The target is FliW, a bacterial flagellar assembly factor. Its binding site combines a hydrophobic patch of strands and loops with an acidic loop, an exposed strand edge and the C-terminal helix.

Target sequence: MVIATKHFGEIELEEDKILTFDHGIFGFEDCKRYTILYDGEDENSSVISWLQSLDEVSLALPIIQPSHVIDQYNPVIEDELLVSLGDIKEENIVVFLTLTVPSDLTKMTTNLKAPFIINTANKKGCQVVVEDPMFVVKYPVYEKFQNRAKKEDGEC

Starting design, a 63-residue minibinder: MTRKERVREMLRDFIAEYGSEQGELLLRMVEKSDDEQAQAVKEMFILLMIIYGVVPQGMRQLN

Predicted starting complex, target first:
Amino acid sequence: MVIATKHFGEIELEEDKILTFDHGIFGFEDCKRYTILYDGEDENSSVISWLQSLDEVSLALPIIQPSHVIDQYNPVIEDELLVSLGDIKEENIVVFLTLTVPSDLTKMTTNLKAPFIINTANKKGCQVVVEDPMFVVKYPVYEKFQNRAKKEDGEC
Amino acid sequence: MTRKERVREMLRDFIAEYGSEQGELLLRMVEKSDDEQAQAVKEMFILLMIIYGVVPQGMRQLN
């Protein structure tokens, strides 16, 4: 199946890589089907991915896994917020955070308060709000990406 | 062509068309990078392309 996306052109979709957010995401509750896109030139070195809606082709959110920007991201999330994920096993759970990318890239932030939680066993996802005041909405991350672009000794 | 060389050429073309100061910053970064670091620069360049309404090529689904 092929979908014409606004930002990435035509993408050939594999159906088993489609995620379902039964309640959508915040601000786009009617958009329930997603896939995650990355730069295919190097499958193992990509840090930034995009959560691409399959219901609204202009909707794609840049996302990252927390370990790239913060050492310990262990929010407490009540089980009732995760009911849409079905049966949860810790080894099947993946967490993503959105990036907010303004026109000045040096000011980009990640939202620690509203993670995406994905169950890889059944391809279900949800977005929740974590109430701990330690987690902020605008956590600066540009220096983490700038440091990746600088000389690094740990090559492949 | 290496990854670094491809990213450098893409950035030069982008700067020539749009006159972007951030594009010039990324070009300076890639010129000092190795091939793996050039991928990091490319990811920031993809963010910049989207801001300018330019379609990046070669995106794939994550497993």

The binder's third helix lies across target Ile48 and Trp50, and its tail runs along target Ile36 to Gly40. Every structure and change in binding described here is predicted rather than measured. Each mutant is built on and compared with the working design, the best sequence so far.

## Leu47Ile and Gln61Arg

Together, Leu47Ile and Gln61Arg are expected to reduce affinity, so the starting sequence remains the working design. In the third helix, Ile47 keeps leucine's contacts with target Trp50 and Val101 but loses Ile48 and Met108. In the tail, Arg61 gives up glutamine's hydrogen bonds to target Thr35 and the Glu14 backbone, bonding to the Glu12 backbone instead. Either mutation could be responsible.

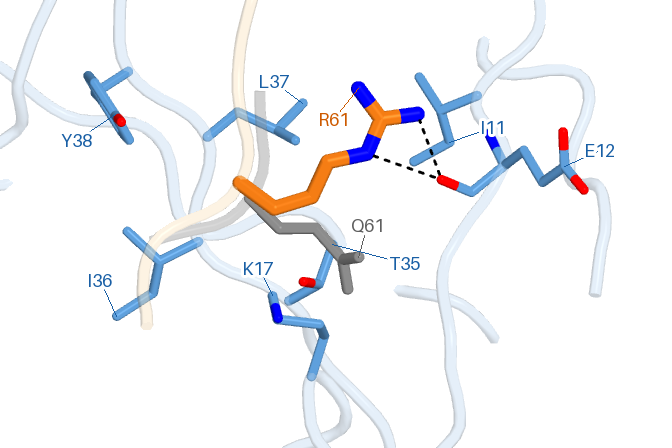
Gln61Arg, with the old side chain in gray, the new one in orange and target residues, including Glu12, Lys17 and Thr35, in blue. Only one of the repeated predictions is pictured each time, with dashes for its possible hydrogen bonds; the discussion ignores those that don't recur across predictions.

## Val54His

Val54His is expected to reduce affinity sharply and is dropped. Valine, in the loop after the third helix, only grazes target His7, and histidine finds no lasting partner. Binder Glu43 also loses its salt bridge to target Arg148. The effect may be indirect, since the local contacts do not explain its size.

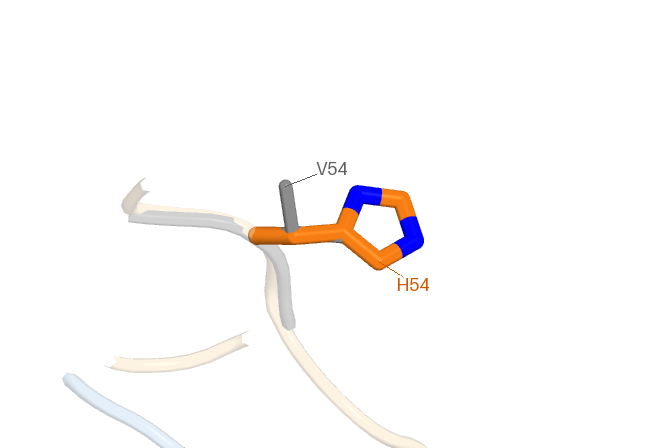
Val54His, with no target residue near enough to be drawn.

## Ile50Val

Ile50Val is expected to enhance affinity and enters the working design. Both side chains reach from the third helix to target His7, Phe8 and Trp50. Elsewhere, binder Leu26 gains target Leu105 and binder Leu47 gains target Pro62, while contacts with target Ser103 lapse. The binder may settle differently, though the contacts at position 50 offer no explanation.

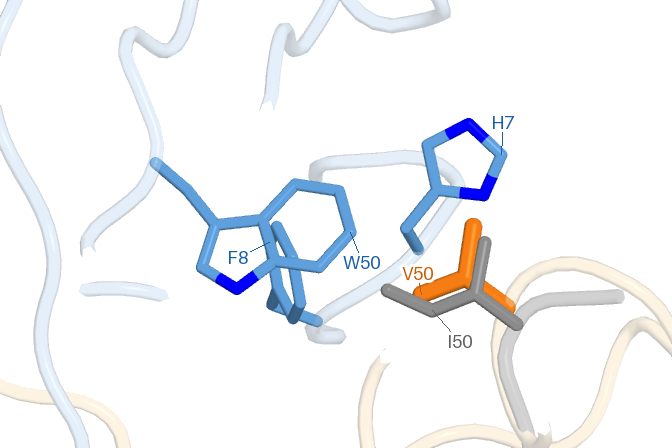
Ile50Val beside target His7, Phe8 and Trp50.

## Val55Thr and Gln61Val

Enhanced affinity is expected from Val55Thr with Gln61Val, and both are carried forward. In the binder's tail, Thr55 keeps valine's contact with target Phe8 but not His7. Val61 still rests against target Leu13 and Lys17, without glutamine's hydrogen bonds. A compact nonpolar group may suit that surface, but the two contributions cannot be separated.

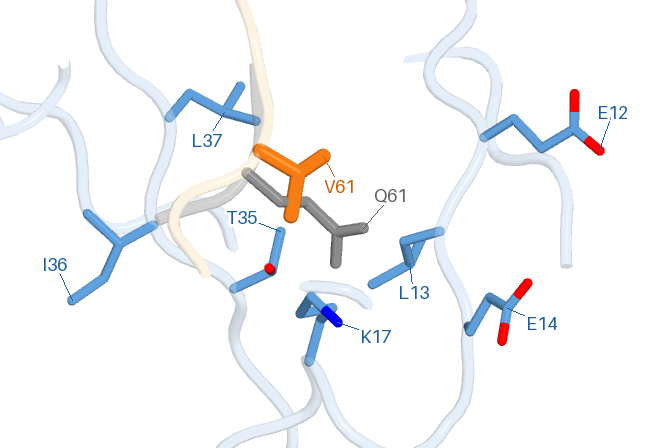
Gln61Val among target Leu13, Glu14, Lys17 and Thr35.

## Ile46Leu

The Ile46Leu mutant is expected to have reduced affinity, so isoleucine stays. From the third helix, isoleucine touches target Asp39 and Trp50, whereas leucine reaches only Asp39. Binder Met59 picks up a contact with the tryptophan, apparently without compensating. As the two side chains are isomers, the branching pattern probably matters.

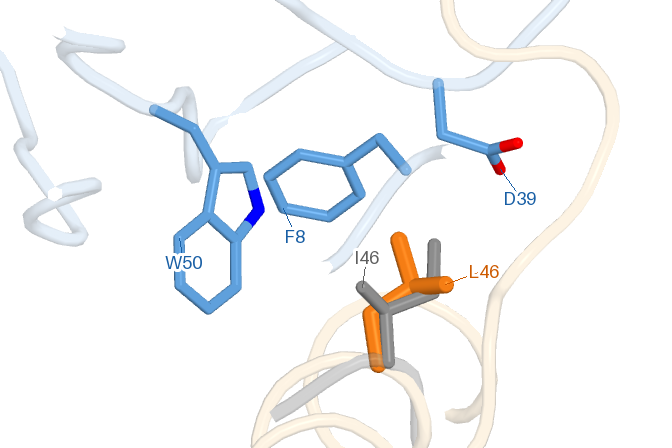
Ile46Leu with target Phe8, Asp39 and Trp50.

## Met59Arg

A large reduction in affinity is expected for Met59Arg, which is not kept. This tail methionine nestles among target Phe8, Leu37, Tyr38 and Asp39, while arginine merely brushes Asp39 and Gly40. A charged group likely cannot replace the nonpolar packing, even with an acidic residue nearby.

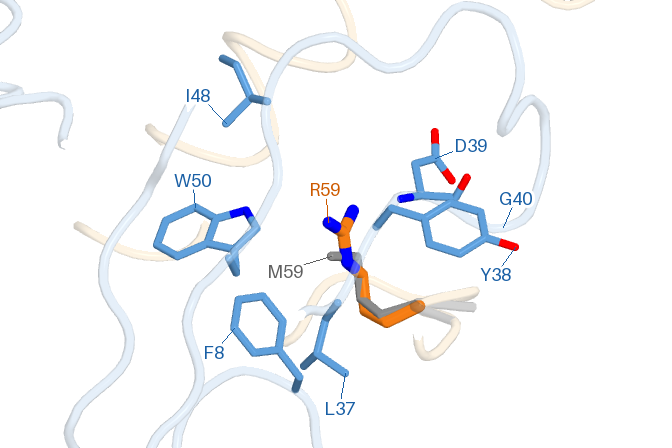
Met59Arg near target Phe8, Leu37, Tyr38 and Asp39.

## Ala40Leu

Ala40Leu is expected to enhance affinity, and the working design takes it on. Alanine, in the third helix, contacts target Arg148 and Ala149. Leucine keeps Arg148, leaves Ala149 and extends to target Val47 and Phe145. It plausibly fills hydrophobic space between a target loop and the C-terminal helix that a methyl group leaves empty.

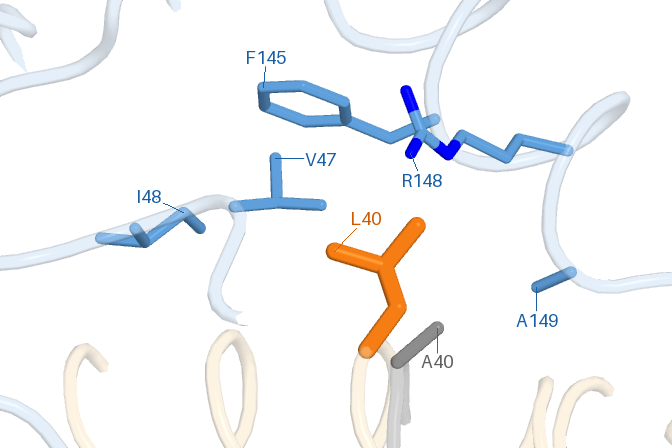
Ala40Leu among target Val47, Phe145, Arg148 and Ala149.

## Leu25Asp

Leu25Asp is expected to leave affinity about the same, and leucine is retained. In the second helix, leucine leans on target Tyr142, while aspartate makes only glancing contact with it and Thr106. That packing appears to contribute little, or is offset by a new contact between binder Leu48 and target Leu105.

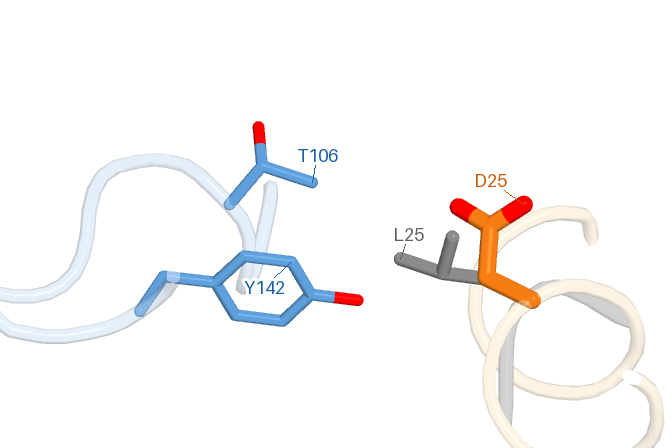
Leu25Asp beside target Thr106 and Tyr142.

## Leu47Phe

With Leu47Phe, affinity is expected to be reduced, so the working design is unchanged. Leucine sits in a hydrophobic pocket of target Ile48, Trp50, Pro62, Val101 and Met108, and phenylalanine keeps all but Met108. The earlier isoleucine mutant also lost that contact, suggesting that leucine's shape suits the pocket better than a rigid ring or a branch near the backbone.

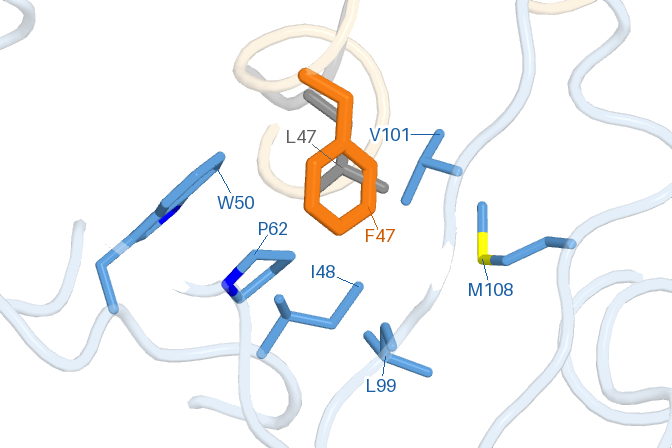
Leu47Phe with target Ile48, Trp50, Pro62, Val101 and Met108.

## Gln22Asn

No appreciable change in affinity is expected from Gln22Asn, and it is not adopted. Glutamine, in the second helix, lies along target Ser103 to Leu105 and hydrogen-bonds to the Leu105 backbone. The shorter asparagine packs only against Leu105 but adds a bond to the Ser103 backbone, perhaps an even trade.

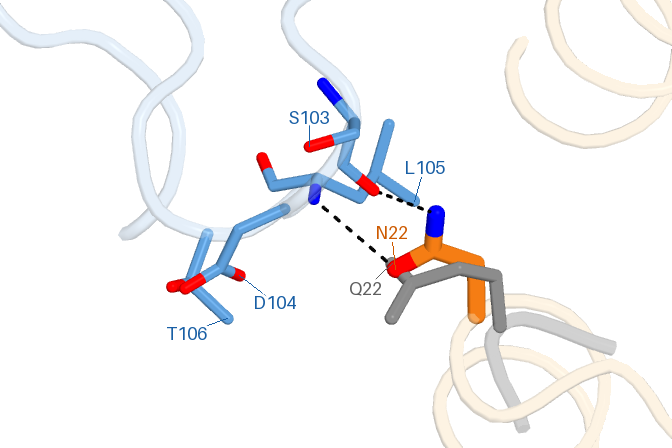
Gln22Asn alongside target Ser103, Asp104 and Leu105.

## Ile51Gln

Ile51Gln is expected to be neutral for affinity, so isoleucine remains. This third-helix residue only skims target Val101, Pro102 and Leu105, whereas glutamine hydrogen-bonds to the backbone of Val101 and Pro102. The new bonds may do no more than repay the cost of stripping water from the polar groups.

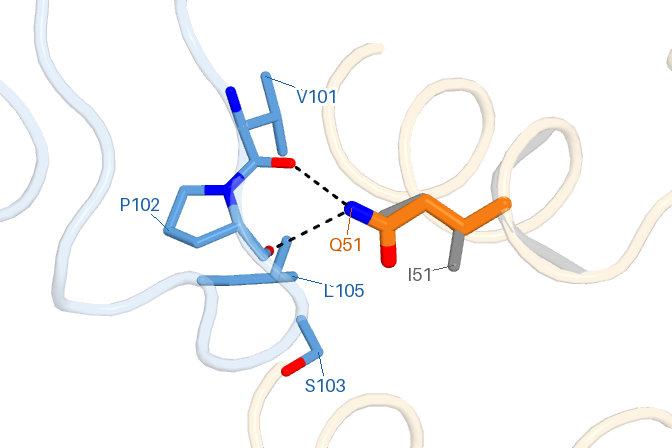
Ile51Gln near target Val101, Pro102 and Leu105.

## Met29Ala and Ser33Asp

Combining Met29Ala with Ser33Asp is expected to reduce affinity, and neither is kept. Methionine in the second helix spans target Tyr142, Gln146 and Ala149, none of which alanine holds. In the following loop, aspartate loses serine's hydrogen bond to the backbone of target Ala149. Both mutations remove contacts with the target's C-terminal helix, a likely cause, though their shares are unknown.

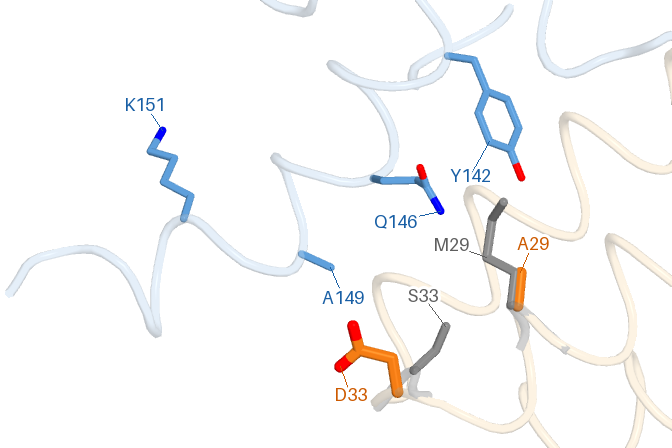
Met29Ala and Ser33Asp with target Tyr142, Gln146, Ala149 and Lys151.

## Val61Trp

Val61Trp is expected to reduce affinity and is set aside. Valine's packing against target Leu13 and Lys17 disappears, leaving tryptophan in marginal contact with target Leu37 and Tyr38. The indole is probably too bulky for the spot valine occupies.

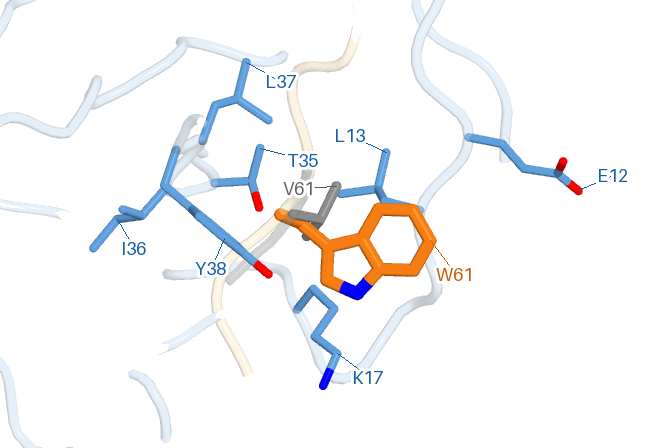
Val61Trp among target Leu13, Lys17, Leu37 and Tyr38.

## Gln22Glu

Expected affinity holds roughly steady with Gln22Glu, and glutamine stays. Glutamate still lies against target Asp104 and Leu105, but loses the hydrogen bond to the Leu105 backbone and puts a negative charge near Asp104. Taken with the asparagine mutant, this suggests a tolerant position.

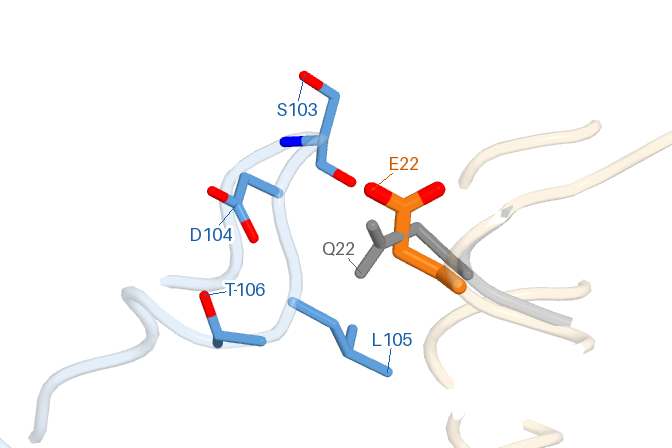
Gln22Glu beside target Ser103, Asp104 and Leu105.

## Arg60Lys

Arg60Lys is expected to make little difference to affinity and is not carried forward. Both tail residues pack against target Tyr38, pair with its backbone and hydrogen-bond to the Gly40 backbone. Only the contact with target Glu41 is lost. The pairing uses main-chain atoms, which may explain why either long basic side chain serves.

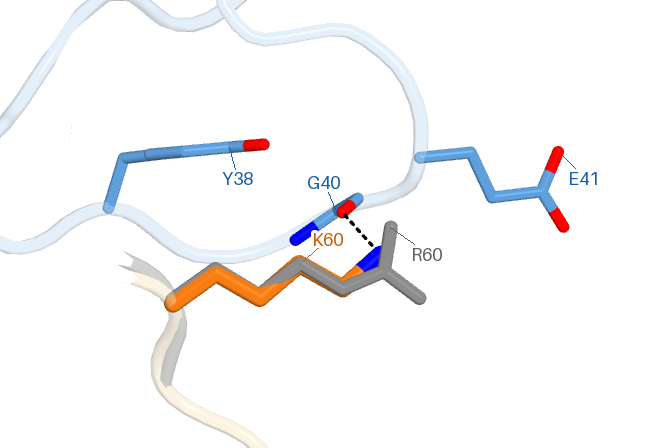
Arg60Lys with target Tyr38, Gly40 and Glu41.

## Val50Phe

For Val50Phe, affinity is expected to be essentially unchanged, so valine is kept. Phenylalanine maintains the contacts with target His7 and Trp50 but loses Phe8. Since this large ring is tolerated, small size alone is unlikely to explain valine's advantage over isoleucine.

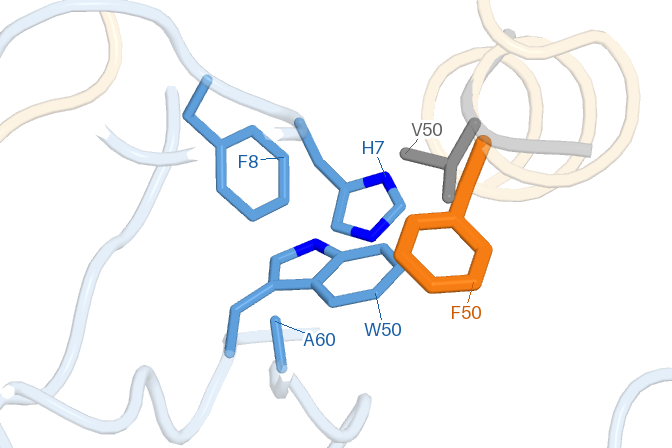
Val50Phe near target His7, Phe8, Trp50 and Ala60.

## The final design

The best design overall carries Ala40Leu, Ile50Val, Val55Thr and Gln61Val. Together they are expected to enhance affinity greatly over the start, and the interface is predicted with confidence.

Final sequence: MTRKERVREMLRDFIAEYGSEQGELLLRMVEKSDDEQAQLVKEMFILLMVIYGVTPQGMRVLN

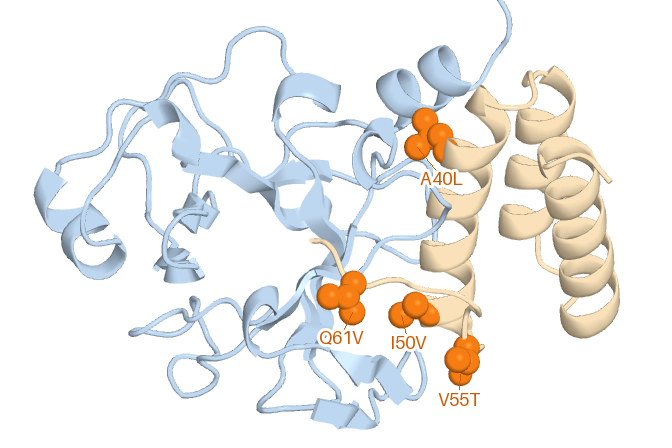
The final complex, with the target in pale blue, the binder in pale orange and the side chains that differ from the start as orange spheres.

## What FliW wants from a binder

The predictions favor closely fitted nonpolar side chains along the binder's third helix: leucine at 40 to reach target Val47 and Phe145, isoleucine at 46 against target Trp50, and leucine at 47 in the pocket that includes target Met108. Valine at 50 is preferred to isoleucine, with phenylalanine about as good as valine.

In the tail, they favor Met59 against target Phe8 and Leu37, with the backbones of binder residues 60 and 62 paired to target Tyr38 and Ile36. A compact valine suits position 61, although its gain is seen only together with Thr55. Binder Met29 and Ser33, tested only as a pair, appear worth keeping against the target's C-terminal helix.

The mutations most worth avoiding are Met59Arg and Val54His, followed by Ile46Leu and the aromatic replacements Leu47Phe and Val61Trp. Binder positions 22, 25, 51 and 60 accept the polar or charged residues tried, and added hydrogen bonds at 22 and 51 bring no clear gain in predicted affinity.